A binder at this site faced a mixed surface, where leucine, methionine and phenylalanine side chains lay among amides and charged groups. Covering nonpolar atoms releases ordered water, but burying a polar group without a partner is costly, so the problem was to do the first while avoiding the second. The target was an HPt domain-containing protein from Arthrobacter, and the binder was a nanobody.

Target sequence: MQVLPLVDLAVLSELESQLNDPLPAKAFAGDYVAGFPERQLRLRDSVGGRDLPAALDAALSLRNASTMVGAARLAGLATDVLAAVGAADLETLRRLLPLVERCGLETVEDLRSGYLADAVIRLPQDRGGVSR

Starting nanobody, numbered sequentially along the chain: EVQLVESGGGLVQAGGSLRLSCAASGRTDSINMMGWFRQAPGKERTFVARIIWNSGSIYYADSVKGRFTISRDNAKNTVYLQMNSLKPEDTAIYYCAAYGLDSSGAVKLYWGQGTQVTVSS

Folding the sequences together gives this model.
Amino acid sequence: MQVLPLVDLAVLSELESQLNDPLPAKAFAGDYVAGFPERQLRLRDSVGGRDLPAALDAALSLRNASTMVGAARLAGLATDVLAAVGAADLETLRRLLPLVERCGLETVEDLRSGYLADAVIRLPQDRGGVSR
Amino acid sequence: EVQLVESGGGLVQAGGSLRLSCAASGRTDSINMMGWFRQAPGKERTFVARIIWNSGSIYYADSVKGRFTISRDNAKNTVYLQMNSLKPEDTAIYYCAAYGLDSSGAVKLYWGQGTQVTVSS
């Protein structure tokens, strides 16, 4: 079984290293968490309303934002949604949407209780290099 | 790929103002966030400000809060840094950065070549 982590912390650790400061990286992840309810609502509404152009935009936004914060599992699900939107496969979209919503809630809670709760545990000397 | 070109640097007296611009070109639809960093002589590059492209959410380093303003023009894929009340300690090369995805879908932080800002007393 392929097991993608909810959050691949190597992504945020690399961002911290490149920014030379953990605080703007934490602020970036915090913005992702704060904006997630609106992003999820936009996806749900566009799929439910069969507005495929809006669903495409919402799924791209979700996949890209999730990739950039290291939310690997959710980014994978968003990629599946993109494929289903491209195929106009409404049956698959209906099946995927609750999976995305559940994974999104788990992802946000993992970020909130883990990375965002830590002040200095993941300093630049951390154990990066986890595969993506 | 993404290319970033900074402009607007120069020499200014303390208390003065400058406005930096950073134009992004190339695969700009993959950019999630843009921002500014600076590097003073002999020091490490440090964070100044960034703006998240879609939401417009802004974050400043404490040292520039209230004096610098970051903004964007989405139609031109350009980010600005309005620098007011400049101090000699603001003297640095200012670099634009963009955080996005490369052509393989992996995260990447792109950098410009920098623009010099010199603040004299």
């Amino acid at each position: 079984m392929q097991v993608l982590p909810l959050v691949d912390l190597a992504v945020l650790s690399e961002l911290e290293s490149q920014l030379n400061d953990p605080l703007p990286a934490k602020a970036f992840a915090g913005d992702y968490v704060a904006g997630f309810p609106e992003r999820q609502l936009r996806l749900r509404d566009s799929v439910g309303g069969r507005d495929l152009p809006a669903a495409l935009d919402a799924a791209l936004s979700l996949r890209n934002a999730s990739t950039m914060v290291g939310a690997a599992r959710l980014a994978g699900l968003a990629t599946d949604v993109l494929a289903a939107v491209g195929a106009a496969d409404l049956e698959t979209l209906r099946r995927l949407l609750p999976l995305v919503e559940r994974c999104g809630l788990e992802t946000v809670e993992d970020l909130r209780s883990g990375y965002l709760a830590d002040a200095v545990i993941r300093l630049p000397q951390d154990r990066g290099g986890v595969s993506r | 790929e993404v290319q970033l070109v900074e402009s607007g640097g120069g020499l200014v007296q303390a208390g003065g103002s400058l406005r930096l611009s950073c134009a992004a070109s190339g695969r700009t639809d993959s950019i999630n966030m843009m921002g500014w960093f600076r590097q003073a002589p002999g020091k490490e590059r440090t964070f100044v400000a960034r703006i998240i492209w879609n939401s417009g959410s802004i974050y400043y380093a404490d040292s520039v809060k209230g004096r610098f303003t970051i903004s964007r023009d989405n139609a031109k894929n350009t980010v600005y840094l309005q620098m007011n009340s400049l101090k000699p300690e603001d003297t640095a090369i200012y670099y634009c950065a963009a955080y996005g995805l490369d052509s393989s879908g992996a995260v990447k932080l792109y950098w410009g070549q920098g623009t010099q800002v010199t603040v004299s007393s």

Each effect described here came from a computational assessment of a predicted complex, so neither structures nor outcomes were measured.

The site was mostly helical, including the target's L15, Q18, L19, P24, A27, F28, D31, T67 and M68, with N20 and D21 in a loop. All three of the nanobody's CDR loops and part of its framework met this surface. Each step was made on the template, meaning the best design up to that point.

## Step 1: I52→Y

The CDR2 edit I52→Y was predicted to diminish binding sharply. Isoleucine had rested against the target's F28 and D31, whereas tyrosine left the complex without a reliable pose. The larger ring may not have fitted, although no dependable contacts were available to show this. The template kept I52.

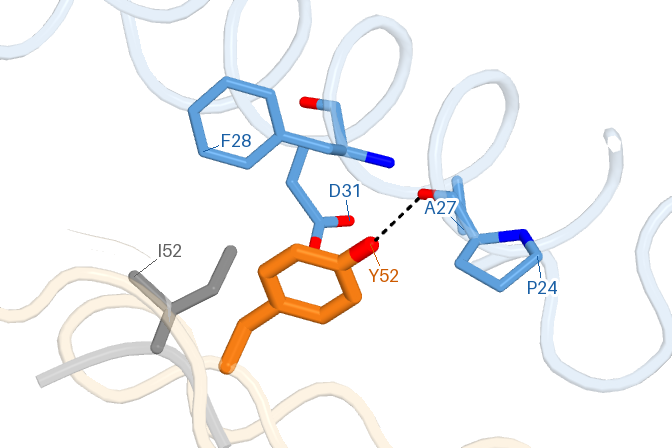
The edit I52→Y near the target's P24, A27, F28 and D31, with the old side chain gray, the new one orange and target residues blue. The close-ups each come from a single predicted structure, whose polar contacts are dashed; a bond that most other predictions lack is treated as absent in the text.

## Step 2: Y99→S

With Y99→S in CDR3, predicted affinity was far lower. Tyrosine had spanned the target's L15, F28 and M68 and formed a hydrogen bond to the M68 backbone. The serine variant could not be placed with confidence, probably because so short a side chain left this nonpolar cluster uncovered. Y99 stayed.

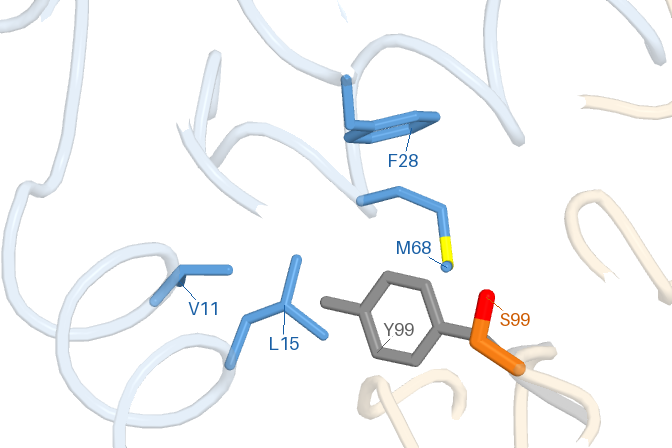
The edit Y99→S with the target's V11, L15, F28 and M68.

## Step 3: V107→P

V107→P, also in CDR3, was expected to enhance affinity. Valine had touched the target's V11, T67 and M68, and proline retained only T67 and M68, so added contact did not explain the gain. Proline restricts backbone rotation and may have held the loop in a suitable shape. This design became the template.

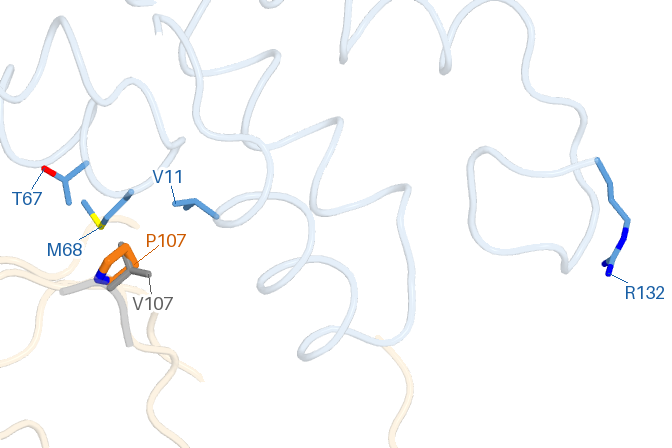
The edit V107→P beside the target's V11, T67 and M68.

## Step 4: M33→I

In CDR1, M33→I was predicted to be harmful. Both side chains lay against the target's F28, but the neighboring binder residue N32 lost its own contact with that ring, while the framework's W111 gained one with the target's L19. Isoleucine branches close to the backbone and may have fitted less easily than flexible methionine. The edit was dropped.

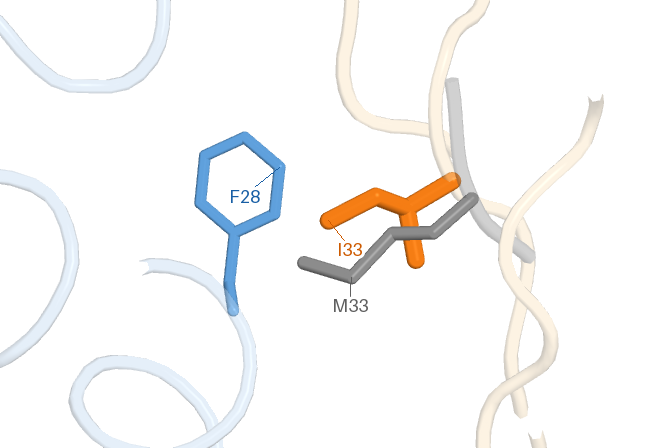
The edit M33→I next to the target's F28.

## Step 5: R50→A, I52→T and Y99→G

Together, R50→A and I52→T in CDR2 and Y99→G in CDR3 were expected to reduce affinity. Arginine had formed a salt bridge with the target's D31 and a hydrogen bond to the A27 backbone, while alanine made no lasting contact. Threonine hydrogen-bonded to D31 but gave up F28, and glycine only grazed M68.

The pose shifted, bringing the binder's F47 onto the target's D21 and L23, and its S55 into a hydrogen bond with D31. These gains may have offset some lost packing, but the effects of the three edits could not be separated. None was kept.

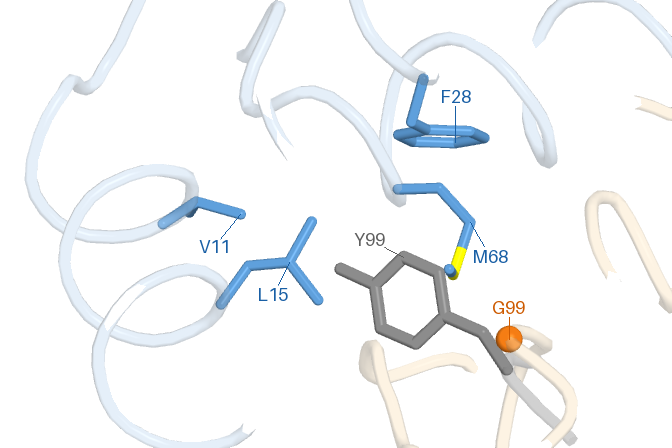
The edit Y99→G among the target's V11, L15, F28 and M68.

## Step 6: N32→M

Predicted affinity was essentially unchanged by N32→M in CDR1. Methionine preserved asparagine's contacts with the target's F28 and M68 and also reached A65. Touching more nonpolar surface evidently brought no net benefit here, and the template retained N32.

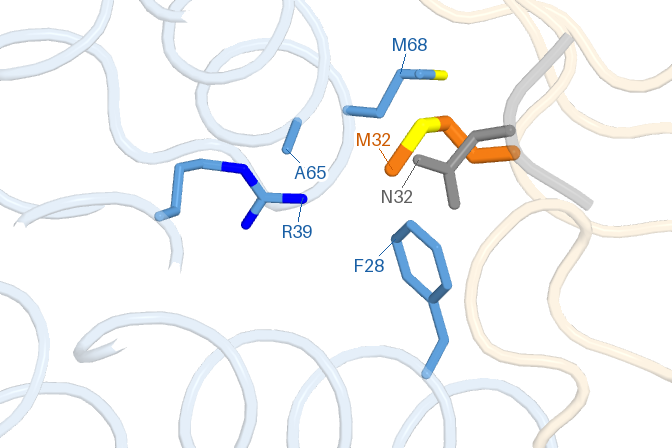
The edit N32→M with the target's F28, R39, A65 and M68.

## Step 7: Y59→R

The CDR2 edit Y59→R was predicted to be very harmful. Tyrosine had covered the target's L23, P24 and A27, and arginine traded all three for a salt bridge with D31. New contacts from the binder's F37 to the target's P24, and from W111 to L19, did not compensate. An ion pair must pay for stripping water from both charges, which may have made it a poor exchange for ring packing. Y59 remained.

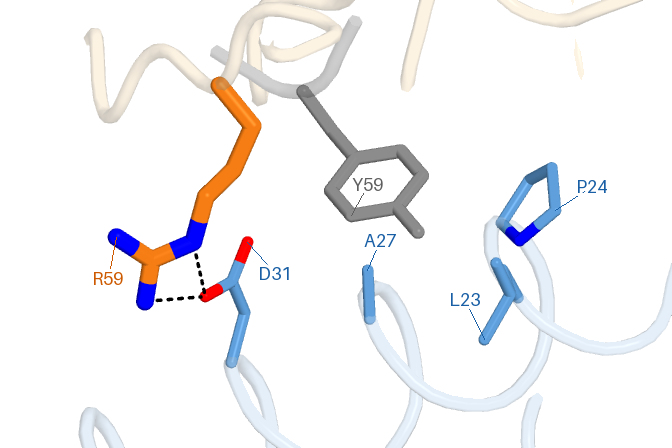
The edit Y59→R near the target's L23, P24, A27 and D31.

## Step 8: G100→S

G100→S in CDR3 was predicted to be harmless, though no help either. Glycine and serine each only brushed the target's M68, suggesting room for a small side chain but little for it to grip. The template did not change.

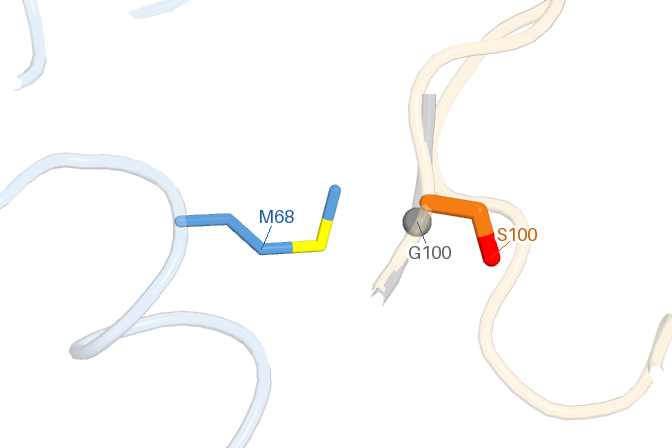
The edit G100→S beside the target's M68.

## Step 9: Y99→H

Y99→H was expected to reduce affinity greatly. Histidine still touched the target's L15, F28 and M68, but the hydrogen bond to the M68 backbone disappeared. Its smaller, more polar ring probably lacked tyrosine's reach and suited the nonpolar surroundings less well. The template kept tyrosine.

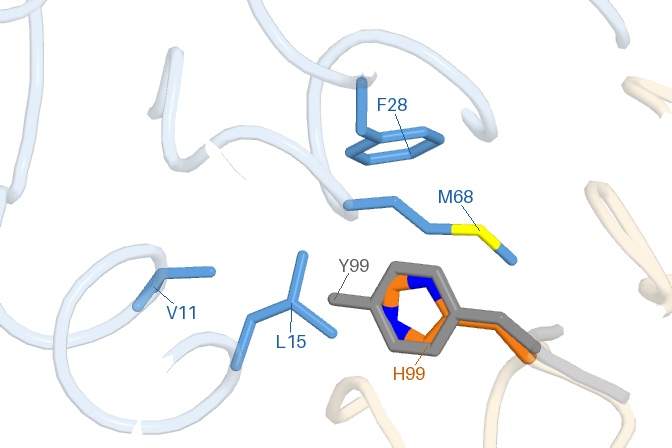
The edit Y99→H with the target's V11, L15, F28 and M68.

## Step 10: L109→Q

After L109→Q in CDR3, predicted affinity was much lower. Either side chain lay against the target's Q18, and the binder's P107 even gained contact with the target's V11, so the contacts did not account for the loss. One possibility was that the amide became partly buried without a hydrogen-bond partner. L109 was retained.

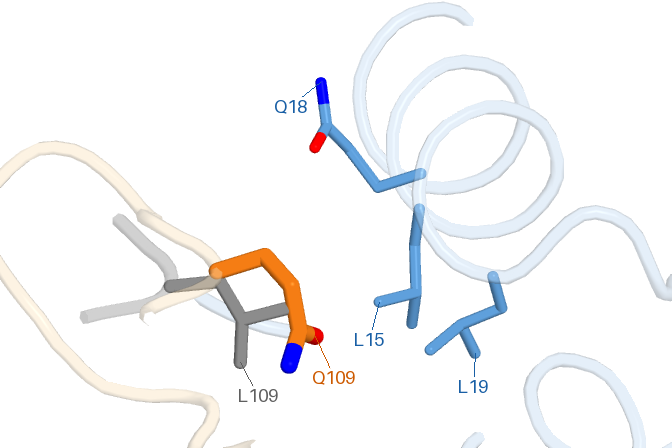
The edit L109→Q beside the target's L15, Q18 and L19.

## Step 11: P107→G

P107→G was predicted to diminish binding. Proline had sat against the target's T67 and M68, while glycine held no persistent contact. Glycine removes both side-chain packing and backbone restraint, so either loss could have mattered. Proline stayed in the template.

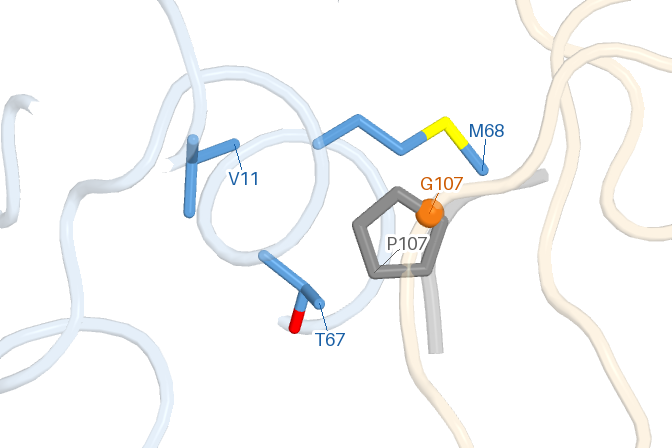
The edit P107→G near the target's V11, T67 and M68.

## Step 12: N32→W

Predicted affinity was lower with N32→W. Like methionine in step 6, tryptophan added the target's A65 to the existing F28 and M68 contacts, and the binder's M33 now reached the target's L15. The contacts alone did not explain the decline, though the rigid indole may have crowded a space that accepted a flexible chain. The edit was discarded.

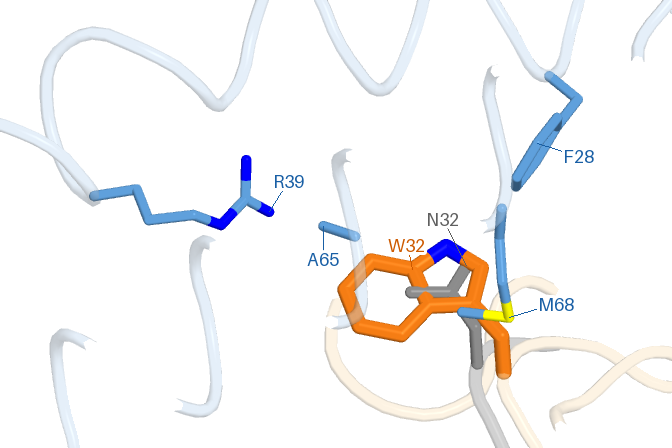
The edit N32→W with the target's F28, R39, A65 and M68.

## Step 13: R50→Y

R50→Y was predicted to boost binding. Arginine's salt bridge with the target's D31 and its hydrogen bond to the A27 backbone were lost. Tyrosine instead leaned on P24 and hydrogen-bonded to the backbone of P24 and F28, while the binder's S55 supplied a hydrogen bond to D31. The salt bridge thus appeared dispensable, with packing and neutral hydrogen bonds serving better. This design became the template.

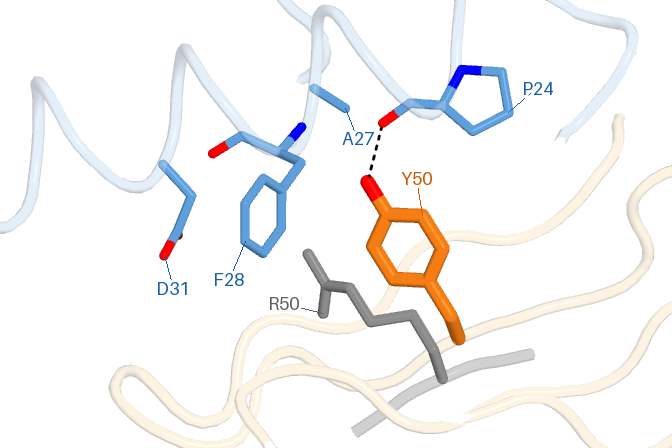
The edit R50→Y among the target's P24, A27, F28 and D31.

## Step 14: Y59→I, Y99→R and L109→V

The combination of Y59→I, Y99→R and L109→V was expected to reduce affinity. In this template, Y59 had touched the target's A27 and R122, whereas isoleucine touched P24 and A27. Arginine at 99 kept the target's L15, M68 and the backbone hydrogen bond, but lost F28. Valine at 109 kept the target's Q18 but missed L19, which leucine had by then reached.

Thinner coverage of F28 and L19 was a plausible cause, but the pose also moved, and no single edit could be blamed. All three were dropped.

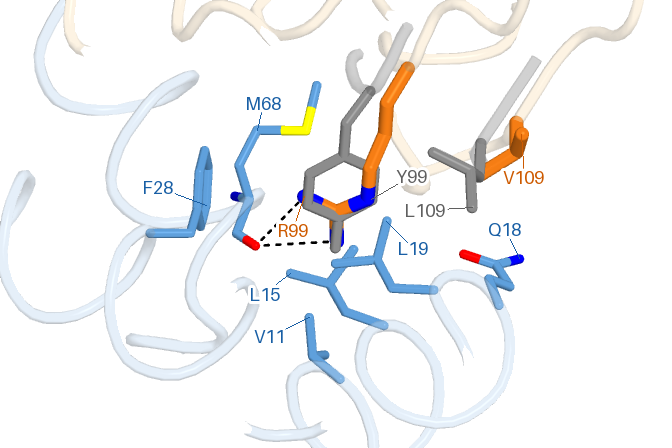
The edits Y99→R and L109→V with the target's L15, Q18, L19, F28 and M68.

## Step 15: Y50→I, I58→T and Y59→F

Made together in CDR2, Y50→I, I58→T and Y59→F were predicted to be helpful. Isoleucine at 50 still lay on the target's P24 but lacked tyrosine's hydrogen bonds. Position 58 lost a backbone-to-backbone hydrogen bond with the target's Q125, and phenylalanine at 59 kept the target's A27 while releasing R122.

As the pose shifted, the binder's F47 gained contact with the target's D21 and L23, and W111 with L19. Better seating of these framework rings may have outweighed the lost hydrogen bonds, although no edit could be credited alone. All three were carried forward.

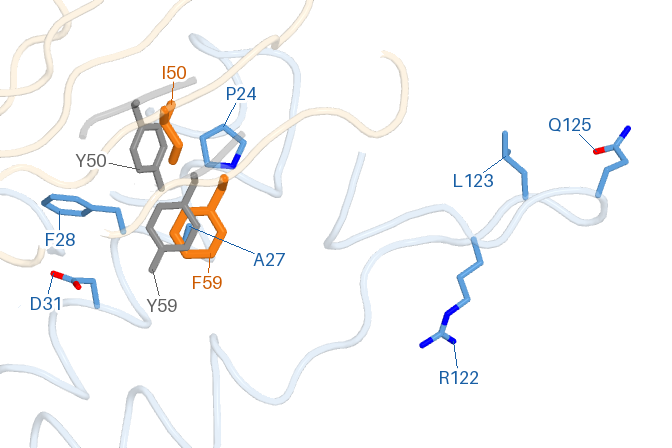
The edits Y50→I and Y59→F with the target's P24, A27, F28, R122 and Q125.

## What the predictions favored

The design from step 15 was the best overall, with a confidently modelled interface and much higher predicted affinity than the start. It carried R50→I, I58→T, Y59→F and V107→P.

Final nanobody: EVQLVESGGGLVQAGGSLRLSCAASGRTDSINMMGWFRQAPGKERTFVAIIIWNSGSTFYADSVKGRFTISRDNAKNTVYLQMNSLKPEDTAIYYCAAYGLDSSGAPKLYWGQGTQVTVSS

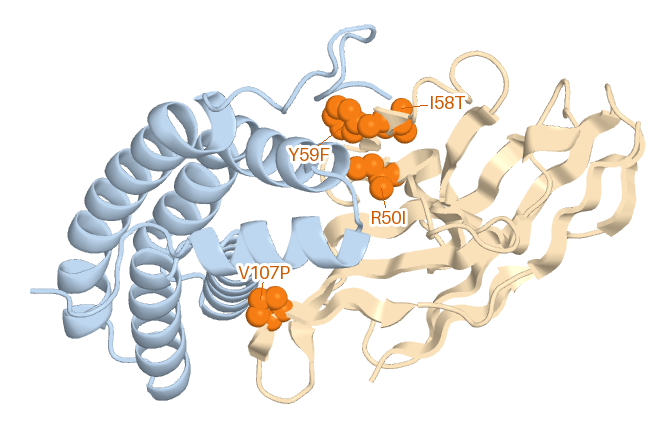
The whole final complex, with the target pale blue, the binder pale orange and side chains differing from the start as orange spheres.

The predictions favored tyrosine at binder position 99, where it both covered the target's L15, F28 and M68 and hydrogen-bonded to the backbone. Around it, they preferred flexible M33 and compact I52 against the target's F28, proline at 107 against T67 and M68, and leucine at 109 against Q18 and L19. The binder's L101 and the framework's F37, E44, F47 and W111 also made contacts, but were never varied.

Along the target's P24 and A27, the favored designs placed an uncharged side chain at binder position 50 and an aromatic ring at 59, leaving D31 to a neutral hydrogen bond from the binder's S55. Positions 32 and 100 tolerated methionine and serine, respectively, without gain. The predictions argued against bulky rings at 32 and 52, branching at 33, glycine at 107, an amide at 109, any tested replacement of Y99, and trading the ring at 59 for a salt bridge.